Side-chain substitutions in a minibinder against a TIGR03086 family protein

The target is a TIGR03086 family protein from Pseudonocardiaceae. Its binding site is built mainly from helices and loops, and mixes charged, polar and hydrophobic side chains.

Target sequence: MSEHGNPLKVYEESLRTFDRLVHRIRDDQWDASTPCTEWSVRDVVNHLVSEALWVPHVLAGQTTAAVGDRYDGDVLGDDPVGAWERASAAAHAAWTVPGATTWTVHLSFGETPAVHYCWQMACDLALHAWDVASGIGAAQPIPEPVAEVLVNVTASRLRSVQGSAIIGPGVPVPDDAPAVDRLLGFAGRDPRDGVRPAQESSPATRSHTT

Starting binder, 70 residues: MEEFSFFPPGPFKPSEESERLLVELYRILRKKNGEEEAKEQMFWPIMIVYISKNDKRVEKWLRKLIEKNR

Co-folded model of the target and the binder:
């Protein structure tokens, strides 16, 4: 039983989370590596801009054939922050059309509730905010209430497929870990790879063989 | 099926193995629980593949899900 049947609030919070981070990327950080395999900071932002550009088309009921390869490759150009601002604003506007999350879209298995698409976008925004923050040396950016909703919805829904005995696909974390750490673990991210707030940093978070 | 895709359109593409495993899991769940229930059950394995961006541990996890549901 999900406490949050409509993900729009969580999506908007995830969008704001990533937006704050994009505006903090220094010019010399766009090529920095991230925990997301083989993706630089620029690659992560490019992926999310492309996903945001798709949102209005998907919600309008357009097929993948009609859009084609329009958003393949580089969508950031010479102004990556501006590209993000335009794409994220268009995606947000599309989601806030009254009733949009109740629509049916053409995604998985032909027709899928738009609410599922919204959950996918919200999770992706939050997790990639962590990837970018790690890449630029910023503190973990996911608000605990956002992480709590996302991890609880995921765990609740997975129970019907895996039962309680199957640990999630990624990095195991304690059941009493912060919600952010549990969410990261489900998504294959090791929470110890991120930057922690200064007062919480400790030698135990460093990986070494010495 | 006319057009079969587990994922939203966009730059992310699942690995061939992940897609094969998702198809296999779906077939098992459909036989066990019927099409409507199976589609609901598949949403979260699909989500995990998507948000993990093809982490190889997800393929191992999908195999465990398949065995659990046989």
């Amino acid at each position: 039983m999900s406490e949050h049947g409509n993900p729009l609030k969580v999506y908007e919070e995830s969008l704001r989370t990533f937006d704050r981070l994009v505006h903090r990327i220094r010019d010399d950080q766009w090529d920095a590596s991230t925990p997301c395999t083989e993706w630089s900071v620029r690659d992560v932002v490019n992926h999310l801009v492309s996903e945001a550009l798709w949102v209005p088309h998907v919600l309008a009921g357009q097929t993948t054939a009609a859009v084609g390869d329009r958003y393949d490759g580089d969508v950031l150009g010479d102004d990556p922050v501006g590209a993000w601002e335009r794409a994220s604003a268009a995606a947000h506007a599309a989601w806030t059309v009254p009733g949009a999350t109740t629509w049916t879209v053409h995604l998985s298995f032909g027709e899928t509730p738009a609410v599922h698409y919204c959950w996918q976008m919200a999770c992706d925004l939050a997790l990639h905010a962590w990837d970018v923050a790690s890449g630029i040396g910023a503190a973990q950016p996911i608000p605990e209430p956002v992480a709590e909703v996302l991890v609880n919805v995921t765990a609740s829904r997975l129970r019907s497929v895996q039962g309680s005995a199957i640990i999630g696909p990624g990095v195991p974390v304690p059941d009493d870990a912060p919600a952010v750490d549990r969410l990261l673990g489900f998504a294959g991210r090791d929470p110890r790879d991120g930057v922690r707030p200064a007062q919480e940093s400790s030698p135990a978070t460093r990986s070494h063989t010495t | 099926m006319e057009e079969f895709s587990f994922f939203p359109p966009g730059p992310f593409k699942p690995s061939e193995e992940s897609e094969r495993l998702l198809v296999e899991l779906y077939r098992i769940l459909r036989k066990k629980n019927g099409e409507e229930e199976a589609k609901e059950q598949m949403f979260w394995p699909i989500m995990i593949v998507y948000i993990s961006k093809n982490d190889k541990r997800v393929e191992k996890w999908l195999r465990k899900l398949i065995e659990k549901n046989r």

The binder has an N-terminal loop followed by three helices. The loop runs past target Phe109 and Trp54, helix 2 lies across target Gln120 and Leu158, and helix 3 meets the target loop around Gln162 and Pro169. All structures and binding effects described here are computed, so however plausible they seem, they remain predictions rather than measurements. Each step makes one or more substitutions in the working design, the best so far, and is compared with it.

1. K39V+L65R alters Lys39 of binder helix 2, which rests on target Phe109, and Leu65 of helix 3, which lies against target Val161 and Gln162. Predicted affinity falls, and the pair is dropped. Val39 only grazes the target, while Arg65 hydrogen-bonds to Gln162 but leaves Val161. Reduced nonpolar contact at either position may be responsible.

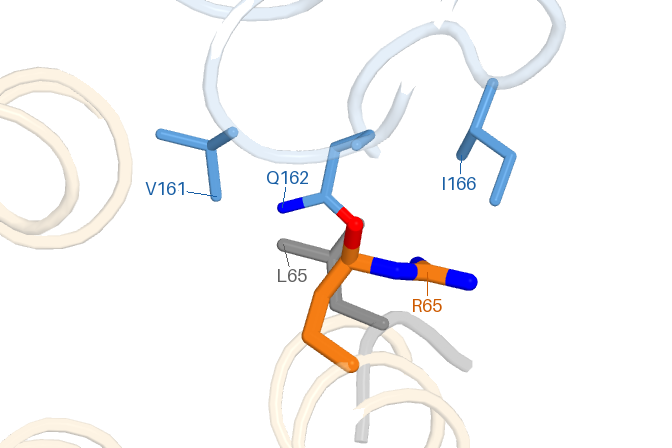
L65R beside target Val161, Gln162 and Ile166, with the old side chain in gray, the new one in orange and target residues in blue. Here and below, any dashes link polar atoms that lie close in one sampled model; the discussion ignores those that don't recur across predictions.

2. I48T replaces a helix 2 isoleucine that touches target Pro169. Predicted affinity is essentially unchanged, and Ile48 stays. Threonine still reaches the proline, and binder Glu40 gains a salt bridge to target Arg157. The position appears to tolerate a smaller, more polar side chain with similar branching.

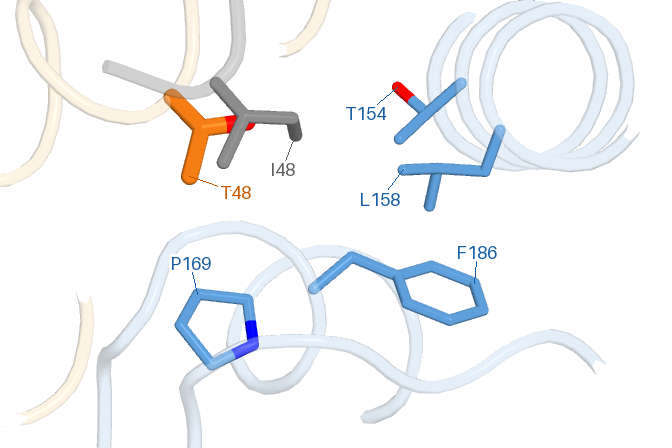
I48T with target Thr154, Leu158, Pro169 and Phe186.

3. L25R+V58L changes Leu25 of helix 1, in glancing contact with target Val161, and Val58 of helix 3, which sits on target Pro169. The pair is predicted to impair binding and is not kept. Arg25 remains peripheral and Leu58 still meets the proline, but binder Gln41 and Trp61 lose their hydrogen bonds to target Ser160 and Gln162. Either larger side chain might disturb how the helices sit.

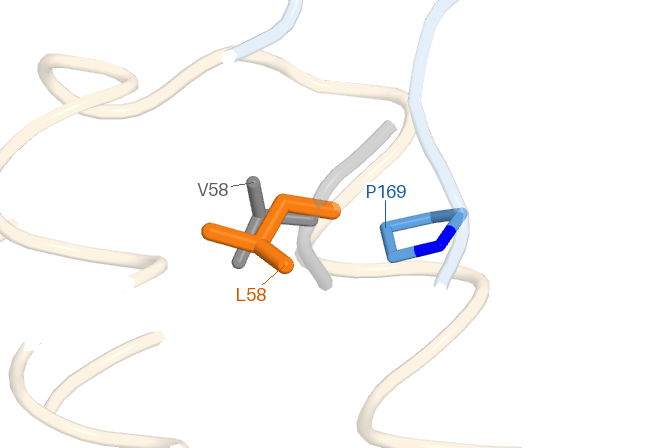
V58L next to target Pro169.

4. P8K exchanges a proline in the N-terminal loop, in contact with target Gln120, for lysine. Predicted affinity rises sharply, and this becomes the working design. Lys8 forms a salt bridge with target Glu51 and lies against target Trp54, Thr64 and Leu107, while the backbone of binder Gly10 gains a hydrogen bond to target Asp72. Lysine probably suits this spot because its hydrocarbon stem can cover nonpolar surface while its charged tip reaches the carboxylate.

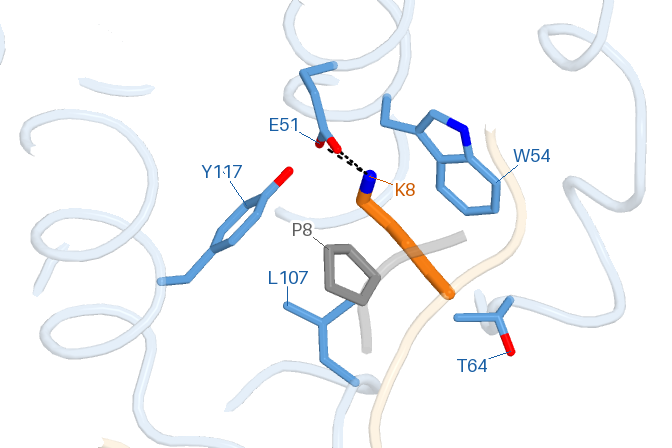
P8K, with the old binder laid onto the new pose, among target Glu51, Trp54, Thr64 and Leu107.

5. Y50K+K53L alters Tyr50 of helix 2, which hydrogen-bonds to target His47, Glu51 and Asp124, and Lys53 of the following loop, which pairs with target Asp124 and hydrogen-bonds to His128. Predicted affinity is lower, so the working design stands. Lys50 forms a salt bridge with Glu51 as binder Lys8 loses its own, and Leu53 touches target Cys36 and Trp39. The likely cost is the loss of polar bonds around Asp124, perhaps with competition between the lysines.

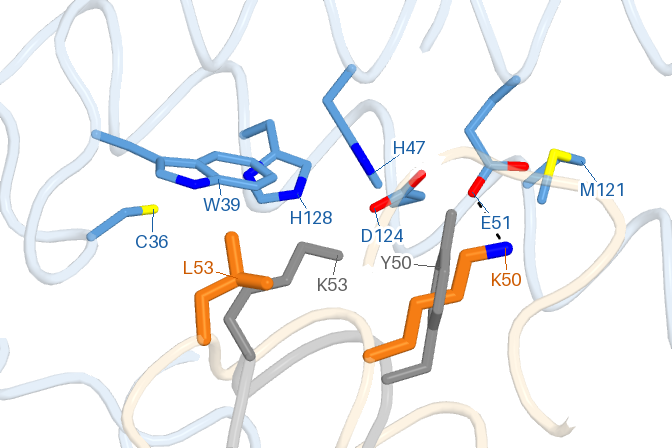
Y50K+K53L with target Cys36, Trp39, His47, Glu51, Asp124 and His128.

6. S5D replaces an N-terminal loop serine that now only brushes target Leu107, Ser108 and Phe109. Predicted affinity falls steeply, and serine is retained. Asp5 settles against Ser108, but binder Lys8 leaves target Trp54 and Gly10 loses its bond to target Asp72. The added charge may shift the loop, although the local contacts do not explain so large an effect.

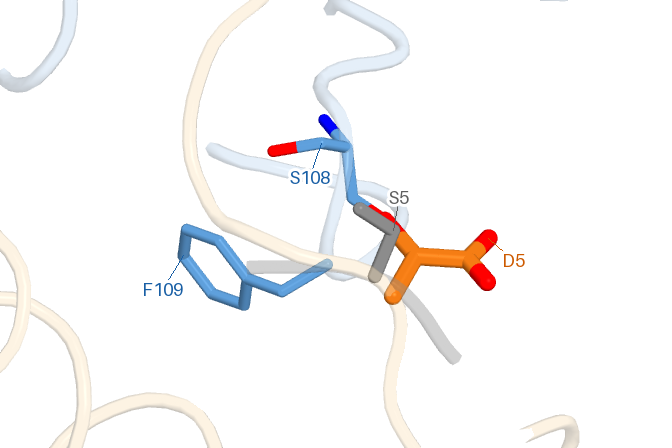
S5D beside target Ser108 and Phe109.

7. P45V+R57K changes Pro45 of helix 2, which touches target Leu158 and Val161, and Arg57 of helix 3, which touches target Gly170 and hydrogen-bonds to the Gly188 backbone. Predicted binding stays about level, and neither substitution is adopted here. Val45 retains Val161, while Lys57 keeps the backbone bond and meets target Pro169. The new residues seem to do much the same work as the old, though opposing effects could also cancel.

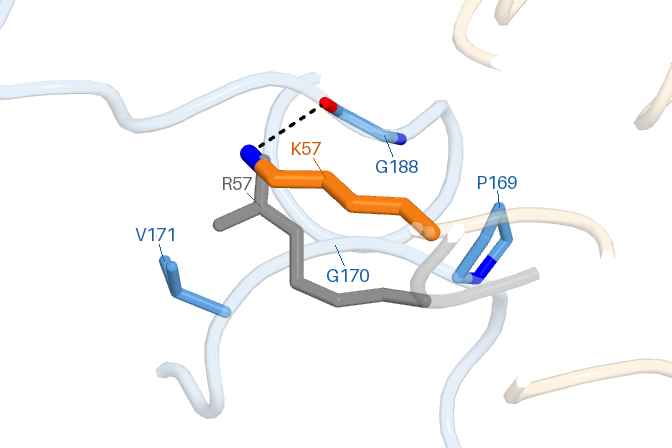
R57K with target Pro169, Gly170, Val171 and Gly188.

8. K8Y puts tyrosine in place of the loop lysine that pairs with target Glu51 and lies along Trp54, Thr64 and Leu107. The substitution is predicted to impair binding, and Lys8 stays. Tyr8 makes only faint contact with target Thr64 and Ser108. A rigid, neutral ring apparently reproduces neither the charge pairing nor the fit of lysine.

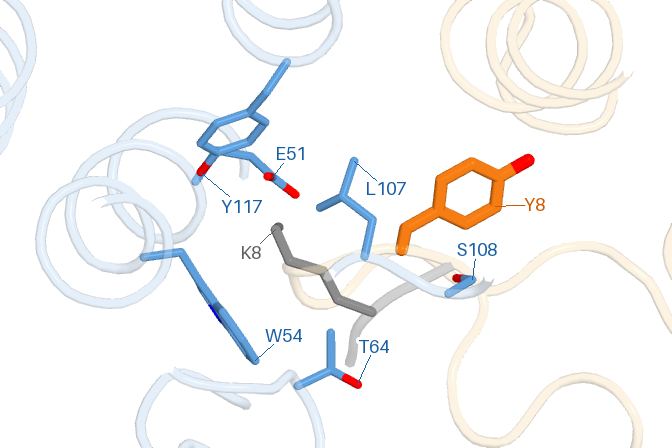
K8Y among target Glu51, Trp54, Thr64, Leu107 and Ser108.

9. Q41Y replaces a helix 2 glutamine that hydrogen-bonds to the backbone of target Ser160 and touches Val161. Predicted affinity is lower, and the change is discarded. Tyr41 rests on Ser160 without the hydrogen bond, and binder Trp61 loses its bond to target Gln162. A flexible amide probably matches this edge of the site better than a bulky ring.

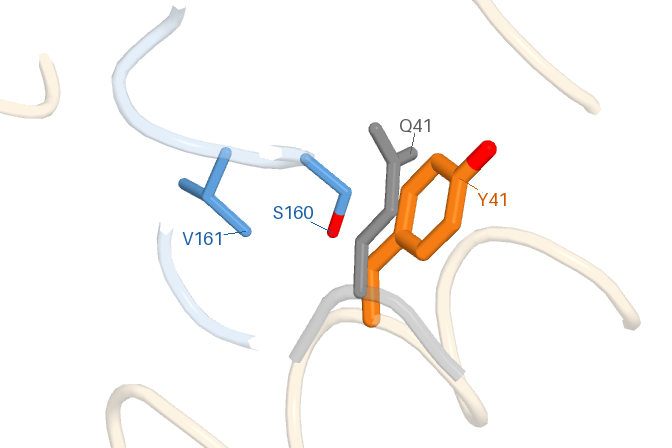
Q41Y beside target Ser160 and Val161.

10. I51M alters a helix 2 isoleucine seated against target Leu127 and Ala187, with its backbone bonded to target Arg189. Predicted affinity is much lower, so Ile51 remains. Methionine keeps Leu127 and the backbone bond but loses Ala187, and the binder's N-terminal loop also loses contacts. The compact, branched shape of isoleucine may help seat the helix in a way that a longer, unbranched chain cannot.

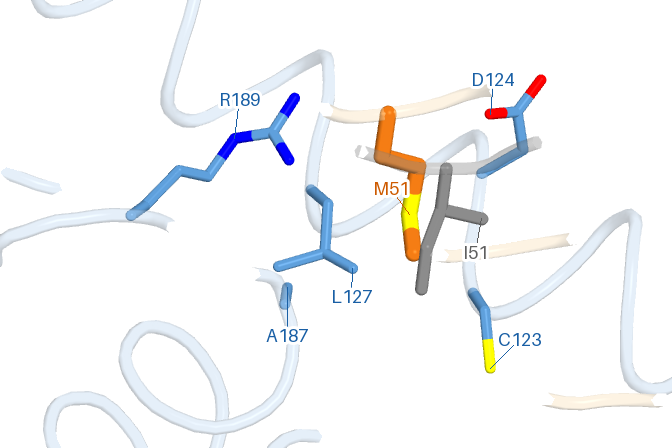
I51M with target Cys123, Asp124, Leu127, Ala187 and Arg189.

11. Y50F+K53V returns to binder Tyr50, bonded to target His47, Glu51 and Asp124, and binder Lys53, bonded to target Asp124 and His128. The pair is predicted to impair binding severely and is set aside. Phe50 occupies much the same place as tyrosine but has no hydroxyl for hydrogen bonding, and Val53 touches target Cys36 and Arg189 with no salt bridge. As in step 5, packing seems unable to replace polar bonds here, though neither step separates the two positions.

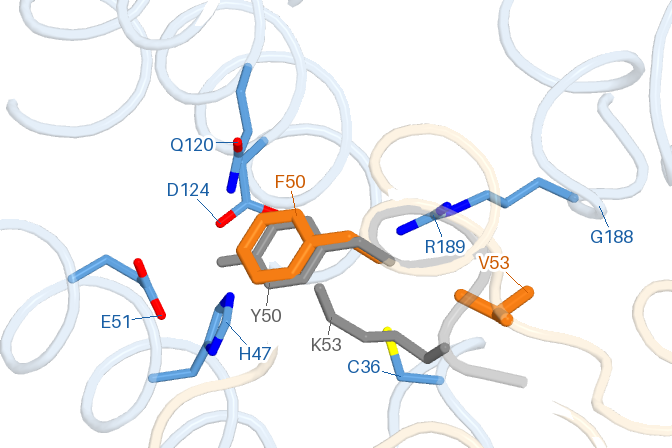
Y50F+K53V with target Cys36, His47, Glu51, Asp124 and Arg189.

12. K8M substitutes methionine for the loop lysine that contacts target Glu51, Trp54, Thr64 and Leu107. A large fall in predicted affinity follows, and lysine is kept. Met8 gives up those partners and merely skims target Gln120. Because methionine is similarly long and flexible but neutral, the result suggests that the charge is what holds this side chain in place.

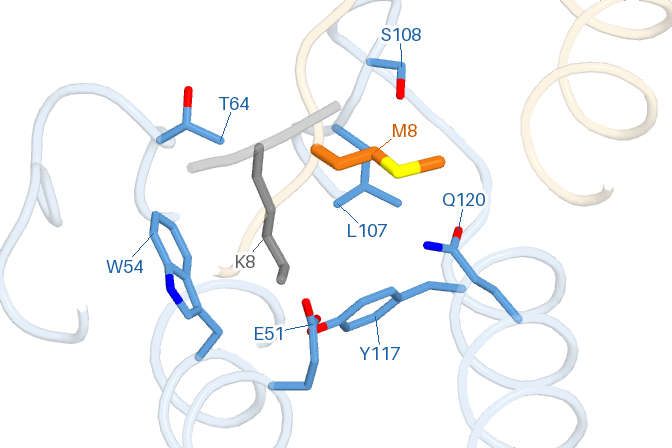
K8M among target Glu51, Trp54, Thr64, Leu107 and Gln120.

13. M47F+W61R changes Met47 of helix 2, against target Gln120 and Cys123, and Trp61 of helix 3, which covers target Leu158, Gly168 and Pro169 and hydrogen-bonds to Gln162. Predicted affinity falls sharply, and the pair is rejected. Phe47 keeps the same partners, whereas Arg61 touches only target Ile167 and Gly168. Losing the broad indole surface is a plausible cause, but crowding by Phe47 cannot be excluded.

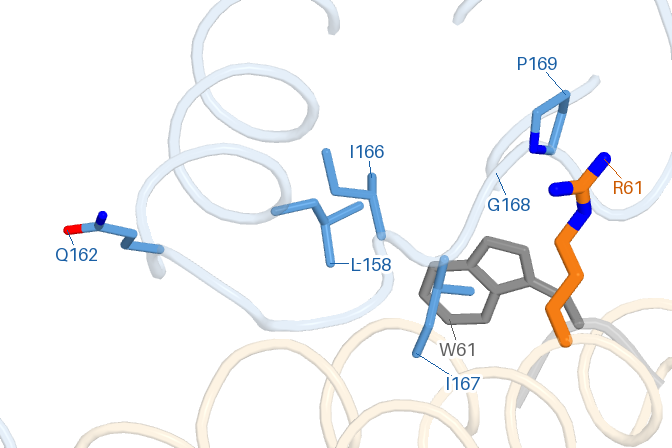
W61R with target Leu158, Gln162, Ile167, Gly168 and Pro169.

14. F12Y+P45V alters Phe12 of the N-terminal loop, in marginal contact with target Trp39 and His47, and Pro45 of helix 2, against target Leu158 and Val161. The pair is predicted to improve binding, and both substitutions join P8K in the working design. Tyr12 rests on Trp39, Val45 keeps Val161, and backbone bonding to target Ser108 moves from binder Phe6 to Phe7 and Lys8. Firmer aromatic contact and a helix freed of proline may both help. P45V brings no net gain alongside R57K in step 7, which hints at a role for Tyr12, but neither substitution is tested alone.

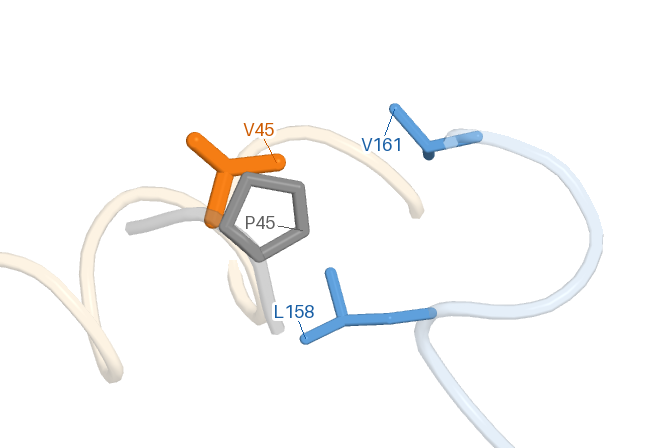
P45V beside target Leu158 and Val161.

15. I48Y+K53Q replaces Ile48 of helix 2, now against target Leu158, Pro169 and Phe186, and loop residue Lys53, which pairs with target Asp124 and hydrogen-bonds to His47 and His128. Predicted affinity is far lower, leaving the working design unchanged. Tyr48 keeps its neighbours and adds a bond to the Phe186 backbone, but Gln53 scarcely reaches the target, and binder Lys8 loses its salt bridge. Removing the charge at position 53 is a likely cause, consistent with steps 5 and 11, although the bulk of Tyr48 may contribute.

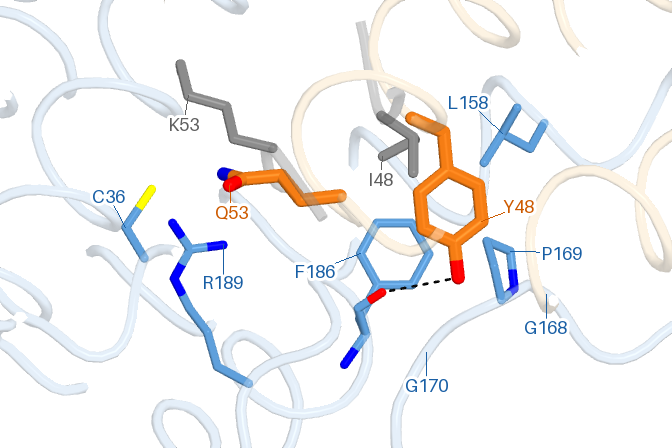
I48Y+K53Q with target Cys36, Leu158, Pro169, Phe186 and Arg189.

16. N54D changes an asparagine in the loop between helices 2 and 3 that lightly touches target Thr37 and Gly188. Predicted affinity falls, and Asn54 is retained. Asp54 has no stable target contact, and binder Lys8 loses target Glu51, Trp54 and Thr64. The new charge may alter the overall pose, but the local contacts offer no clear explanation.

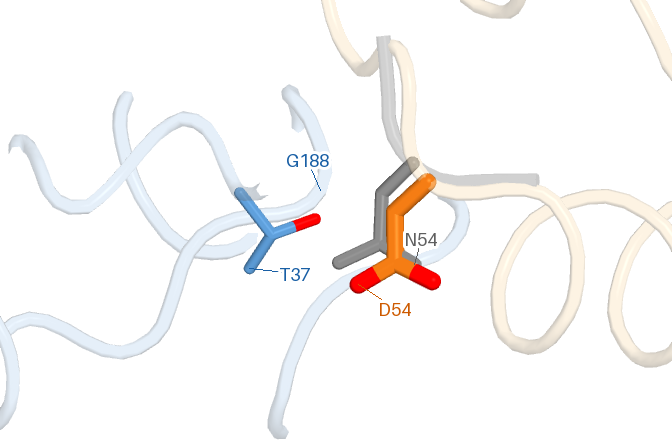
N54D near target Thr37 and Gly188.

The best design overall is that of step 14, which carries P8K+F12Y+P45V. Its predicted affinity is much higher than that of the starting binder, and its interface is modelled with confidence.

Final sequence: MEEFSFFKPGPYKPSEESERLLVELYRILRKKNGEEEAKEQMFWVIMIVYISKNDKRVEKWLRKLIEKNR

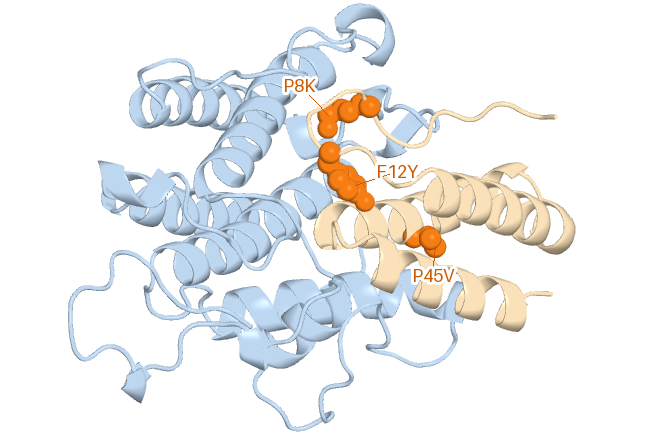
The whole final complex, with the target in pale blue, the binder in pale orange and the side chains of P8K+F12Y+P45V as orange spheres.

Against this target, the predictions favor a binder that meets the polar cluster of target His47, Glu51, Asp124 and His128 with well-placed positive charges and hydrogen bonds. The clearest case is lysine at binder position 8, which pairs with Glu51 and is preferred to proline, tyrosine and methionine. A tyrosine hydroxyl at position 50 and a lysine at 53 also appear important, although they are only ever changed alongside other substitutions.

Around this cluster, the models favor fitted hydrophobic contact: a branched isoleucine at binder position 51 against target Leu127 and Ala187, and probably a broad tryptophan at 61 over target Leu158 and Pro169. Binder Phe6, Tyr26, Met42 and Ile46 surround target Phe109, and binder Trp44 covers target Trp119 and Val153, but these positions are untested. Glutamine suits position 41, tyrosine at 12 and valine at 45 are favored together, and position 48 tolerates threonine.

The predictions argue against neutral replacements for binder Lys8 and Lys53, tyrosine at 41, methionine at 51, and aspartate at loop positions 5 and 54, even though the original residues at those last two positions hardly touch the target.